A minibinder against thiamine diphosphokinase

The binder covers a mixed surface on thiamine diphosphokinase from Paracoccaceae, running from a group of helices across neighbouring strands and loops. Alanines, prolines and leucines lie there among charged side chains, many of them arginines. The binder has 91 residues and meets this surface mainly through an N-terminal loop and two helices.

Target sequence: MSDLPFRCAGPVTLVGNGPFSAEMLAEAQTIAPDLIAADRGAHRLAVLRKTARAVIGDMDSLPDPAAFDDGRTRVIHLAEQDTTDFEKCLYATEAPFYLGVGFTGGRIDHTLAVFHAMLRYPSKPVVLVGEDEAMALAPAGRLLRLRLRPGARVSIFPLLPVTGGPSRGLAWPLDGLRLAPGERVGTSNEAAHPLVEMKFDAPGALVMVERPFLAALVHAVAAPPPG

Starting binder sequence: MEEKEISSVLEKIIMYIFKIYNGFVILGQYITDEKIIKLFSEAAEKLEKLKNEKIKELKKLSDEELDKEYEKYIEEFNKIIKEFLKKVKKQ

Computed backbone of the complex, before any changes:
């Protein structure tokens, strides 16, 4: 604990054990070049001949953690069993923002646990990279401004109750609209205009855009630090 | 969808394509003039289509072929961006 957090000056791509292509990782690294492996994500990086800055987890899933200690990679063993390795990556590191690769497209329960962890760490912006979409929690009170292709899918799923503030450029406006689990969702909205704006009164709105708009979503939720 | 190793040559080219495309997308976040937004959207759609098509084509090439063809693919992206900039100057 006294050695933490592991500090990164720039944005980080977290790598999990879910499905991803080498292309998906390459795209993520154009935005967040430093890699941190969550648990068995370290083996995924080894197959791709990529070096992580750190490997973080409880080590129950790593057959030989010492094999990753090559003088370039720090192995951070966190034995407590109350959190997932994704959540451990969030509390054990500091970075301006995070991309997540390998946290969607596999087991749904793993992805739900990732959403749970994102809710617990609202000050640490995370954008998940999927095969077909990118997704992030909208920070409460933050105006999200996205340049999208007209007709592009935009989905808003409430992980917690939220009310939409002023919105622009959506086919179905969010102004004053309450969204909540089991009550109302905002999936399959779309860009009616190249400029889309939205804002929410509380944390918990998961915003999902088509994969080509990954960089736009990152910029909207977590502006990169000055060059 | 499983991670598969790609050659370092192919990876480098794919990353350049993503940097060009994503850089253009980010530039669009700063455009406020409605006429320029329309021009931007047209160029962005061309770049998105080109990116998807060329990544598929590049995956079929050997490393030797990639070294020979790389410049042509980058030129096609640059041409679309240059056309956009010319149209903006005429506004």
């Amino acid at each position: 604990m006294s050695d933490l957090p592991f500090r990164c000056a720039g944005p980080v791509t977290l790598v999990g054990n879910g499905p991803f292509s080498a292309e998906m990782l390459a795209e993520a690294q154009t935005i967040a070049p430093d890699l941190i492996a969550a648990d068995r994500g370290a083996h995924r990086l080894a197959v791709l001949r990529k070096t992580a800055r750190a490997v973080i987890g409880d080590m129950d899933s790593l057959p030989d953690p010492a094999a990753f200690d090559d003088g370039r990679t720090r192995v951070i063993h966190l034995a407590e069993q109350d959190t997932t390795d994704f959540e451990k990556c969030l509390y054990a590191t500091e970075a301006p923002f995070y991309l997540g690769v390998g946290f969607t497209g596999g087991r749904i329960d793993h992805t739900l646990a990732v959403f749970h962890a994102m809710l617990r760490y609202p000050s640490k912006p995370v954008v998940l990279v999927g095969e077909d979409e990118a997704m992030a929690l909208a920070p409460a009170g933050r105006l999200l401004r996205l340049r999208l292709r007209p007709g592009a899918r935009v989905s808003i799923f409430p992980l917690l109750p939220v009310t939409g503030g002023p919105s622009r450029g959506l086919a179905w406006p969010l102004d004053g609209l309450r969204l909540a689990p089991g009550e109302r969702v905002g999936t399959s909205n779309e860009a009616a205009h190249p400029l889309v704006e939205m804002k929410f009164d509380a944390p918990g709105a998961l915003v999902m855009v088509e994969r080509p708009f990954l960089a736009a979503l990152v910029h909207a939720v977590a502006a990169p630090p000055p060059g | 969808m499983e991670e598969k190793e790609i050659s370092s040559v192919l990876e480098k080219i794919i990353m350049y394509i993503f940097k060009i495309y994503n850089g253009f997308v980010i530039l669009g976040q700063y455009i406020t003039d409605e006429k320029i937004i329309k021009l931007f959207s047209e160029a962005a759609e061309k770049l998105e289509k080109l990116k998807n098509e060329k990544i598929k084509e590049l995956k079929k090439l050997s490393d030797e072929e990639l070294d020979k063809e790389y410049e042509k693919y980058i030129e096609e992206f640059n041409k679309i961006i240059k056309e956009f900039l010319k149209k903006v100057k005429k506004q």

All structures and effects on binding here are computed, not measured. Each design applies its swaps to the running best, which is initially the starting binder.

1. After the swaps E to S at position 3 and I to V at position 37, predicted affinity for the target is about the same. In the binder's loop, S3 replaces a salt bridge to target R44 with a hydrogen bond. On helix 2, the smaller V37 still rests against target R147 and P194. Nearby, binder E34 trades a hydrogen bond to target H193 for a salt bridge to target R168, so gains may offset losses. Neither swap is kept.

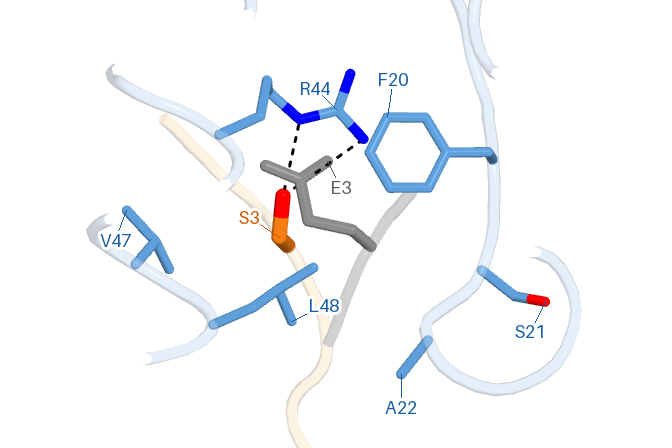
E to S at position 3 near target F20, R44 and L48, with the old side chain gray, the new one orange and target residues blue. Only one of the repeated predictions is pictured each time, with dashes for its possible hydrogen bonds; the text counts only contacts that most of the models share.

2. Swapping K to R at position 4 and I to G at position 14 likely makes the binder far looser than the running best. Both original residues only graze the target, yet the variant cannot be placed on it reliably. Glycine may destabilize helix 1, although its effect cannot be separated from that of the loop swap. Both are dropped.

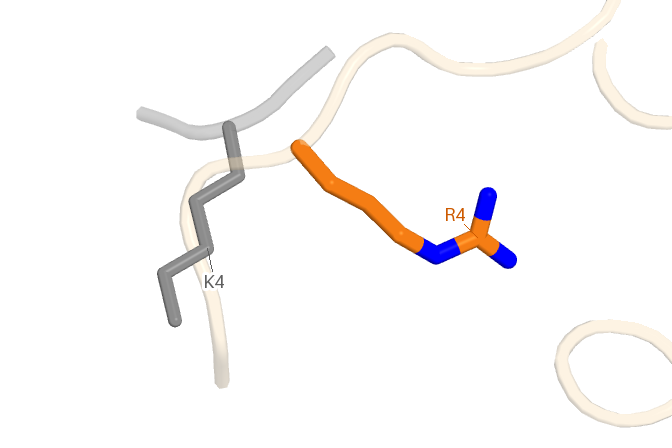
K to R at position 4, with no target residue near enough to be drawn.

3. The variant with E to R at position 3 and E to L at position 5 should bind about as well as the running best. The loop gives up salt bridges to target R44 and R49, and binder R3 now sits beside the like-charged R44. Binder L5 finds a nonpolar partner in target L48, which may compensate, or those salt bridges may simply be worth little. The running best stands.

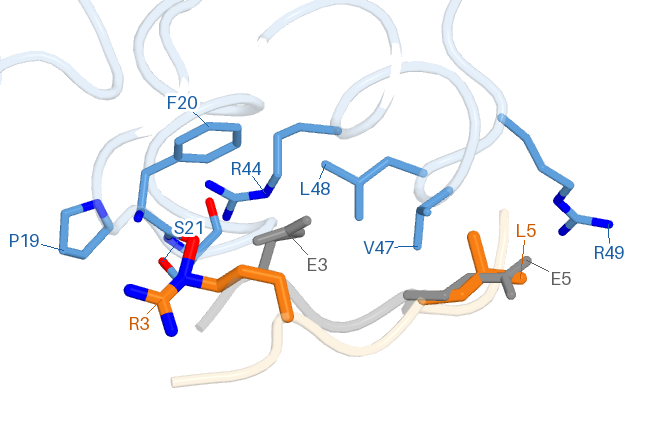
E to R at position 3 and E to L at position 5, near target R44, L48 and R49.

4. For Y to D at position 21 with E to S at position 34, the predicted binding outlook is strongly negative. No dependable bound arrangement emerges. Binder Y21 normally lies against target P212 and hydrogen-bonds to its backbone, while binder E34 hydrogen-bonds to target H193. The shorter replacements probably cannot reach these partners, and either loss could matter. Both swaps are discarded.

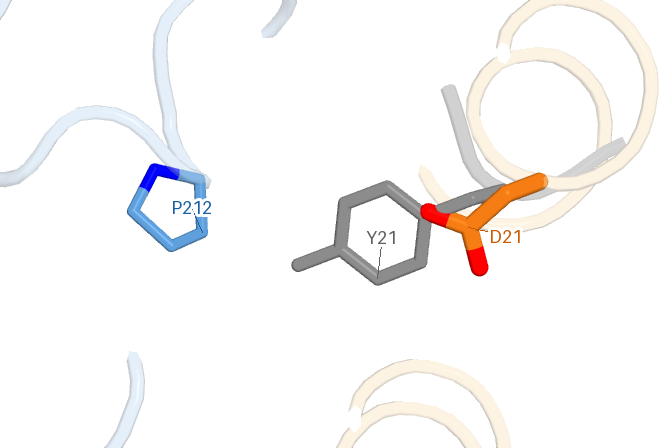
Y to D at position 21 beside target P212, with the variant overlaid on the earlier design's pose.

5. Set against the running best, the variant with E to P at position 5 and I to L at position 6 shows superior predicted binding. Binder P5 lies against target L48 and R49 in place of the salt bridge to R49, and binder L6 retains the contact with target A22. Proline may stiffen the loop, or leucine may fit better, but the two are not tested apart. This design becomes the running best.

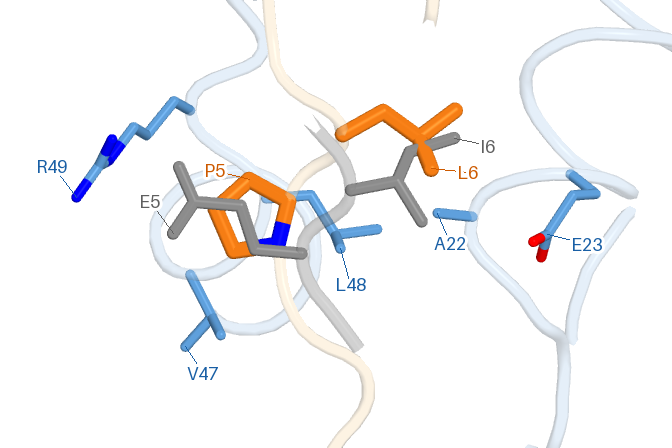
E to P at position 5 and I to L at position 6, near target A22, L48 and R49.

6. After E to Q at position 11 and I to L at position 37, modelled affinity is essentially unchanged. Binder Q11, on helix 1, loses the salt bridge to target K50. Binder L37 reaches target R147 and L195 as well as P194, so extra packing may balance the lost charge pair. Neither swap carries forward.

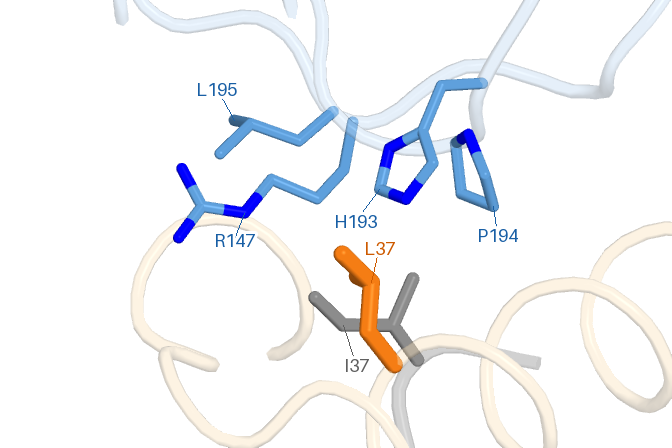
I to L at position 37 among target R147, H193, P194 and L195.

7. Swapping N to M at position 22 and Y to H at position 30 is predicted to give a much looser binder. On helix 1, M22 touches target E27, T30, I31 and A215 but lacks asparagine's hydrogen bond to E27. Binder H30 only brushes target H219, which tyrosine rests against. Either loss might outweigh methionine's added packing, and the pair is dropped.

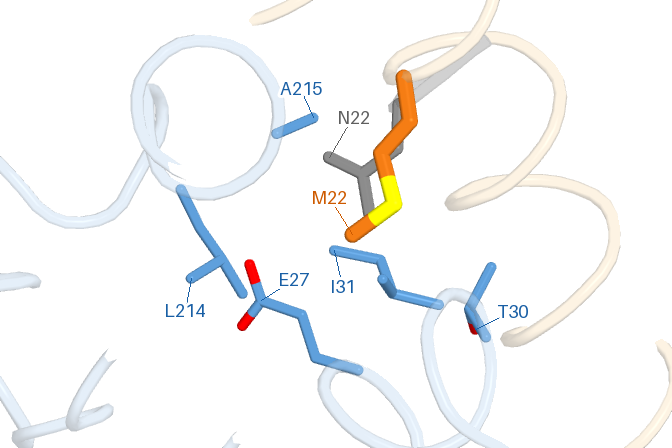
N to M at position 22 near target E27, T30, I31 and A215.

8. The variant with E to K at position 3 should bind about as tightly as the running best. Binder E3 here sits against target S21 and A22, close to the like-charged target E23, whereas K3 merely skims target V47. Relief from repulsion may cancel the lost packing, or the position may contribute little. The swap is not kept.

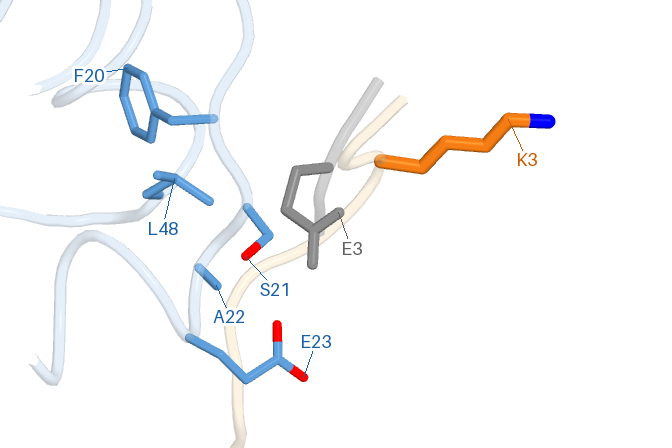
E to K at position 3 near target S21, A22 and E23.

9. With F to K at position 18 and Y to V at position 21, the computed outlook for binding is sharply negative. Helix 1 loses the aromatic rings that cover target E27 and P212, and the binder has no reliable placement. Valine also cannot supply tyrosine's hydrogen bond. Together with design 4, this suggests that binder Y21 is an anchor, though neither design isolates it. The running best is unchanged.

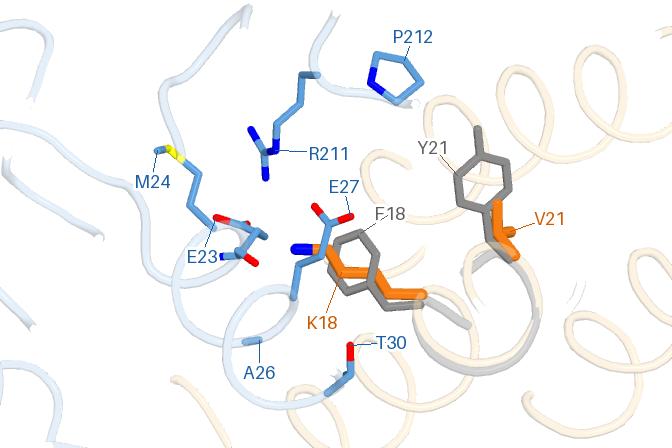
F to K at position 18 and Y to V at position 21, overlaid on the earlier design's pose near target E23, E27 and P212.

10. Compared with the running best, the variant with G to Q at position 28 has inferior predicted binding. Glycine, near the end of helix 1, hardly meets target R147, while Q28 leans on it and forms a hydrogen bond to it through the binder backbone. These added contacts do not explain the decline. Glycine stays.

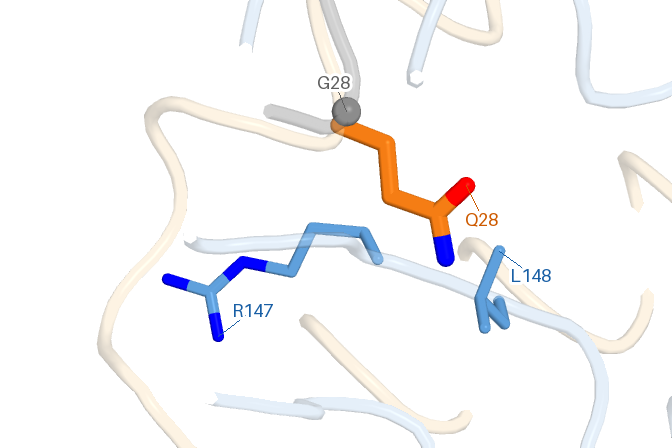
G to Q at position 28 beside target R147 and L148.

11. After F to W at position 40, predicted affinity is higher. On helix 2, phenylalanine scarcely reaches target R147, but tryptophan lies against both R147 and its neighbour L148. The larger ring plausibly fills a gap, and its broad face suits both arginine and leucine side chains. Binder E3 also regains its salt bridge to target R44. The swap joins the running best.

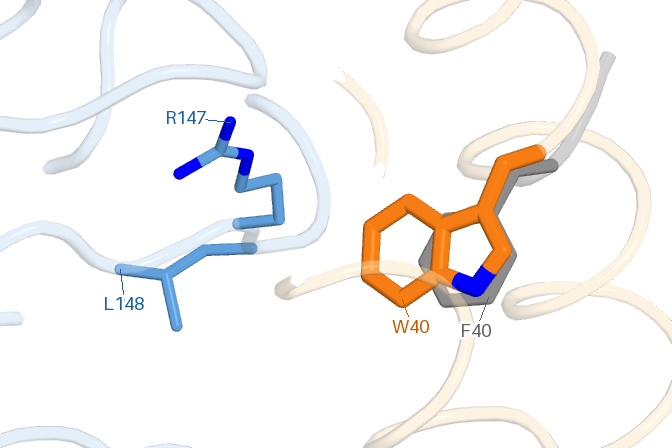
F to W at position 40 beside target R147 and L148.

12. Swapping I to V at position 37 and E to N at position 48 likely makes the binder tighter than the running best. Binder V37 adds target L195 to its contacts. Binder N48 stays against target P212 and removes a negative charge near target E210, while binder E45 takes over the salt bridge to target R149. Less repulsion is a plausible cause, particularly as V37 appears in the neutral design 1, but neither swap is tested alone. Both are kept.

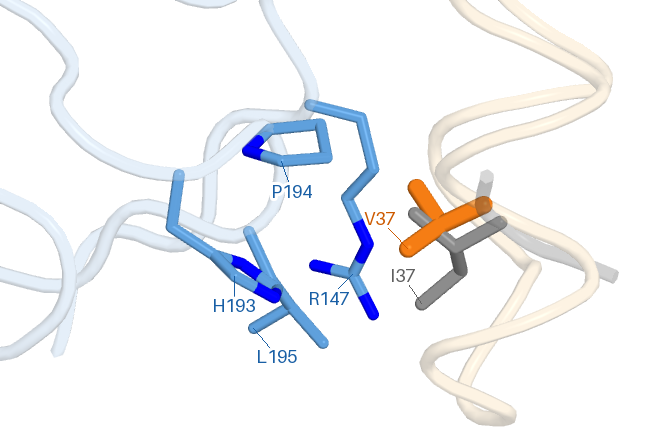
I to V at position 37 among target R147, H193, P194 and L195.

13. The variant with E to K at position 3 and I to L at position 14 is expected to bind about as well as the running best. Binder K3 forfeits the salt bridge to target R44, and binder L14, like isoleucine, only grazes target E23. Both positions seem peripheral to the interface. Neither swap is retained.

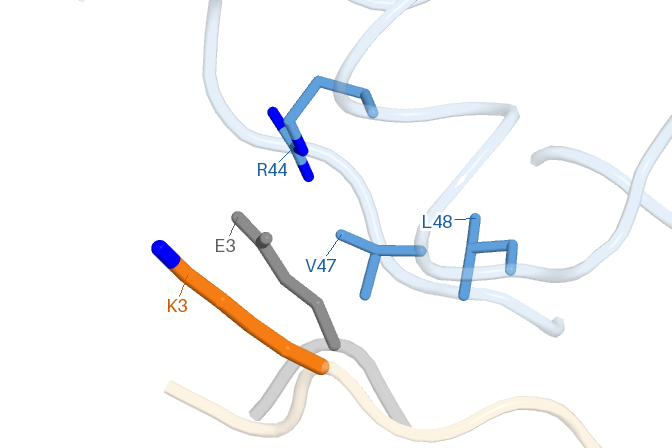
E to K at position 3 near target R44, V47 and L48.

14. For E to Q at position 3, the binding outlook is likely neutral. A hydrogen bond to the backbone of target F20 replaces the salt bridge to target R44. This fits a mobile loop end that finds different partners without depending on any. The running best keeps E3.

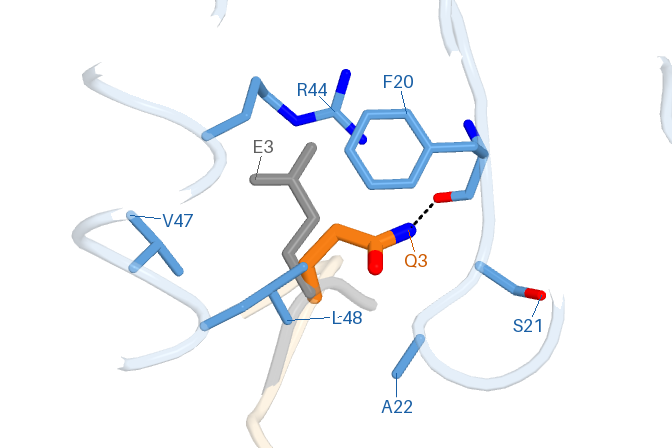
E to Q at position 3 near target F20, R44 and L48.

15. Set against the running best, the variant with Q to R at position 29 is computed to bind less well. Binder Q29, on helix 1, nestles among target R147, A216 and H219 and hydrogen-bonds to the R147 backbone. Arginine bonds to the backbone of target R145 instead and keeps only the H219 packing. Binder N22 also loses its hydrogen bond to target E27. The longer, positive side chain may fit poorly beside the target's arginines. The swap is dropped.

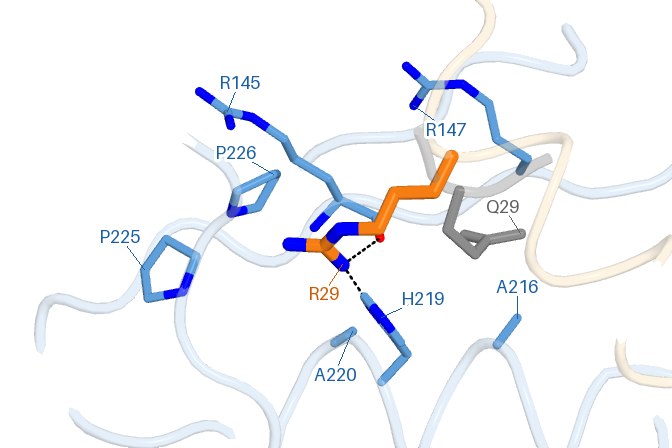
Q to R at position 29 among target R145, R147, A216 and H219.

The overall best is design 12, which is predicted to bind far better than the start. It carries E to P at position 5, I to L at position 6, I to V at position 37, F to W at position 40 and E to N at position 48.

Final binder sequence: MEEKPLSSVLEKIIMYIFKIYNGFVILGQYITDEKIVKLWSEAAEKLNKLKNEKIKELKKLSDEELDKEYEKYIEEFNKIIKEFLKKVKKQ

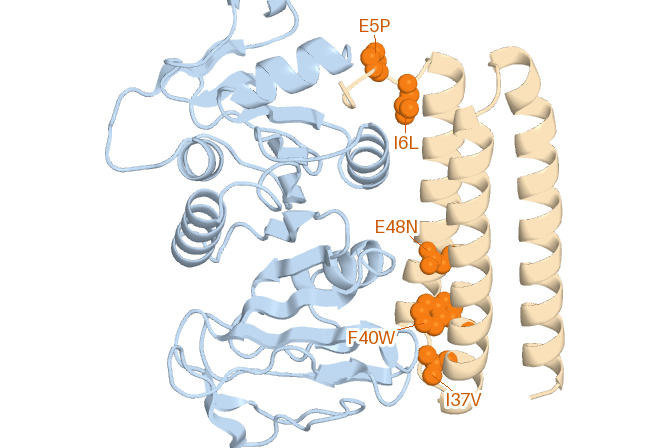
The final complex, with the target pale blue, the binder pale orange and side chains that differ from the start as orange spheres.

On the binder's helix 1, the predictions favor keeping aromatic F18, Y21 and Y30 against target E27, P212 and H219, respectively, and hydrogen-bonding amides at positions 22 and 29. Of these, only position 29 is tested alone. On helix 2 they favor a large aromatic at position 40 against target R147 and L148, plus a compact nonpolar residue at 37 together with a neutral amide at 48. In the loop they favor P5 with L6, while position 3 tolerates either charge or none. They argue against glutamine at 28, arginine at 29, and the paired swaps that remove Y21, replace N22 and Y30, or put glycine at position 14.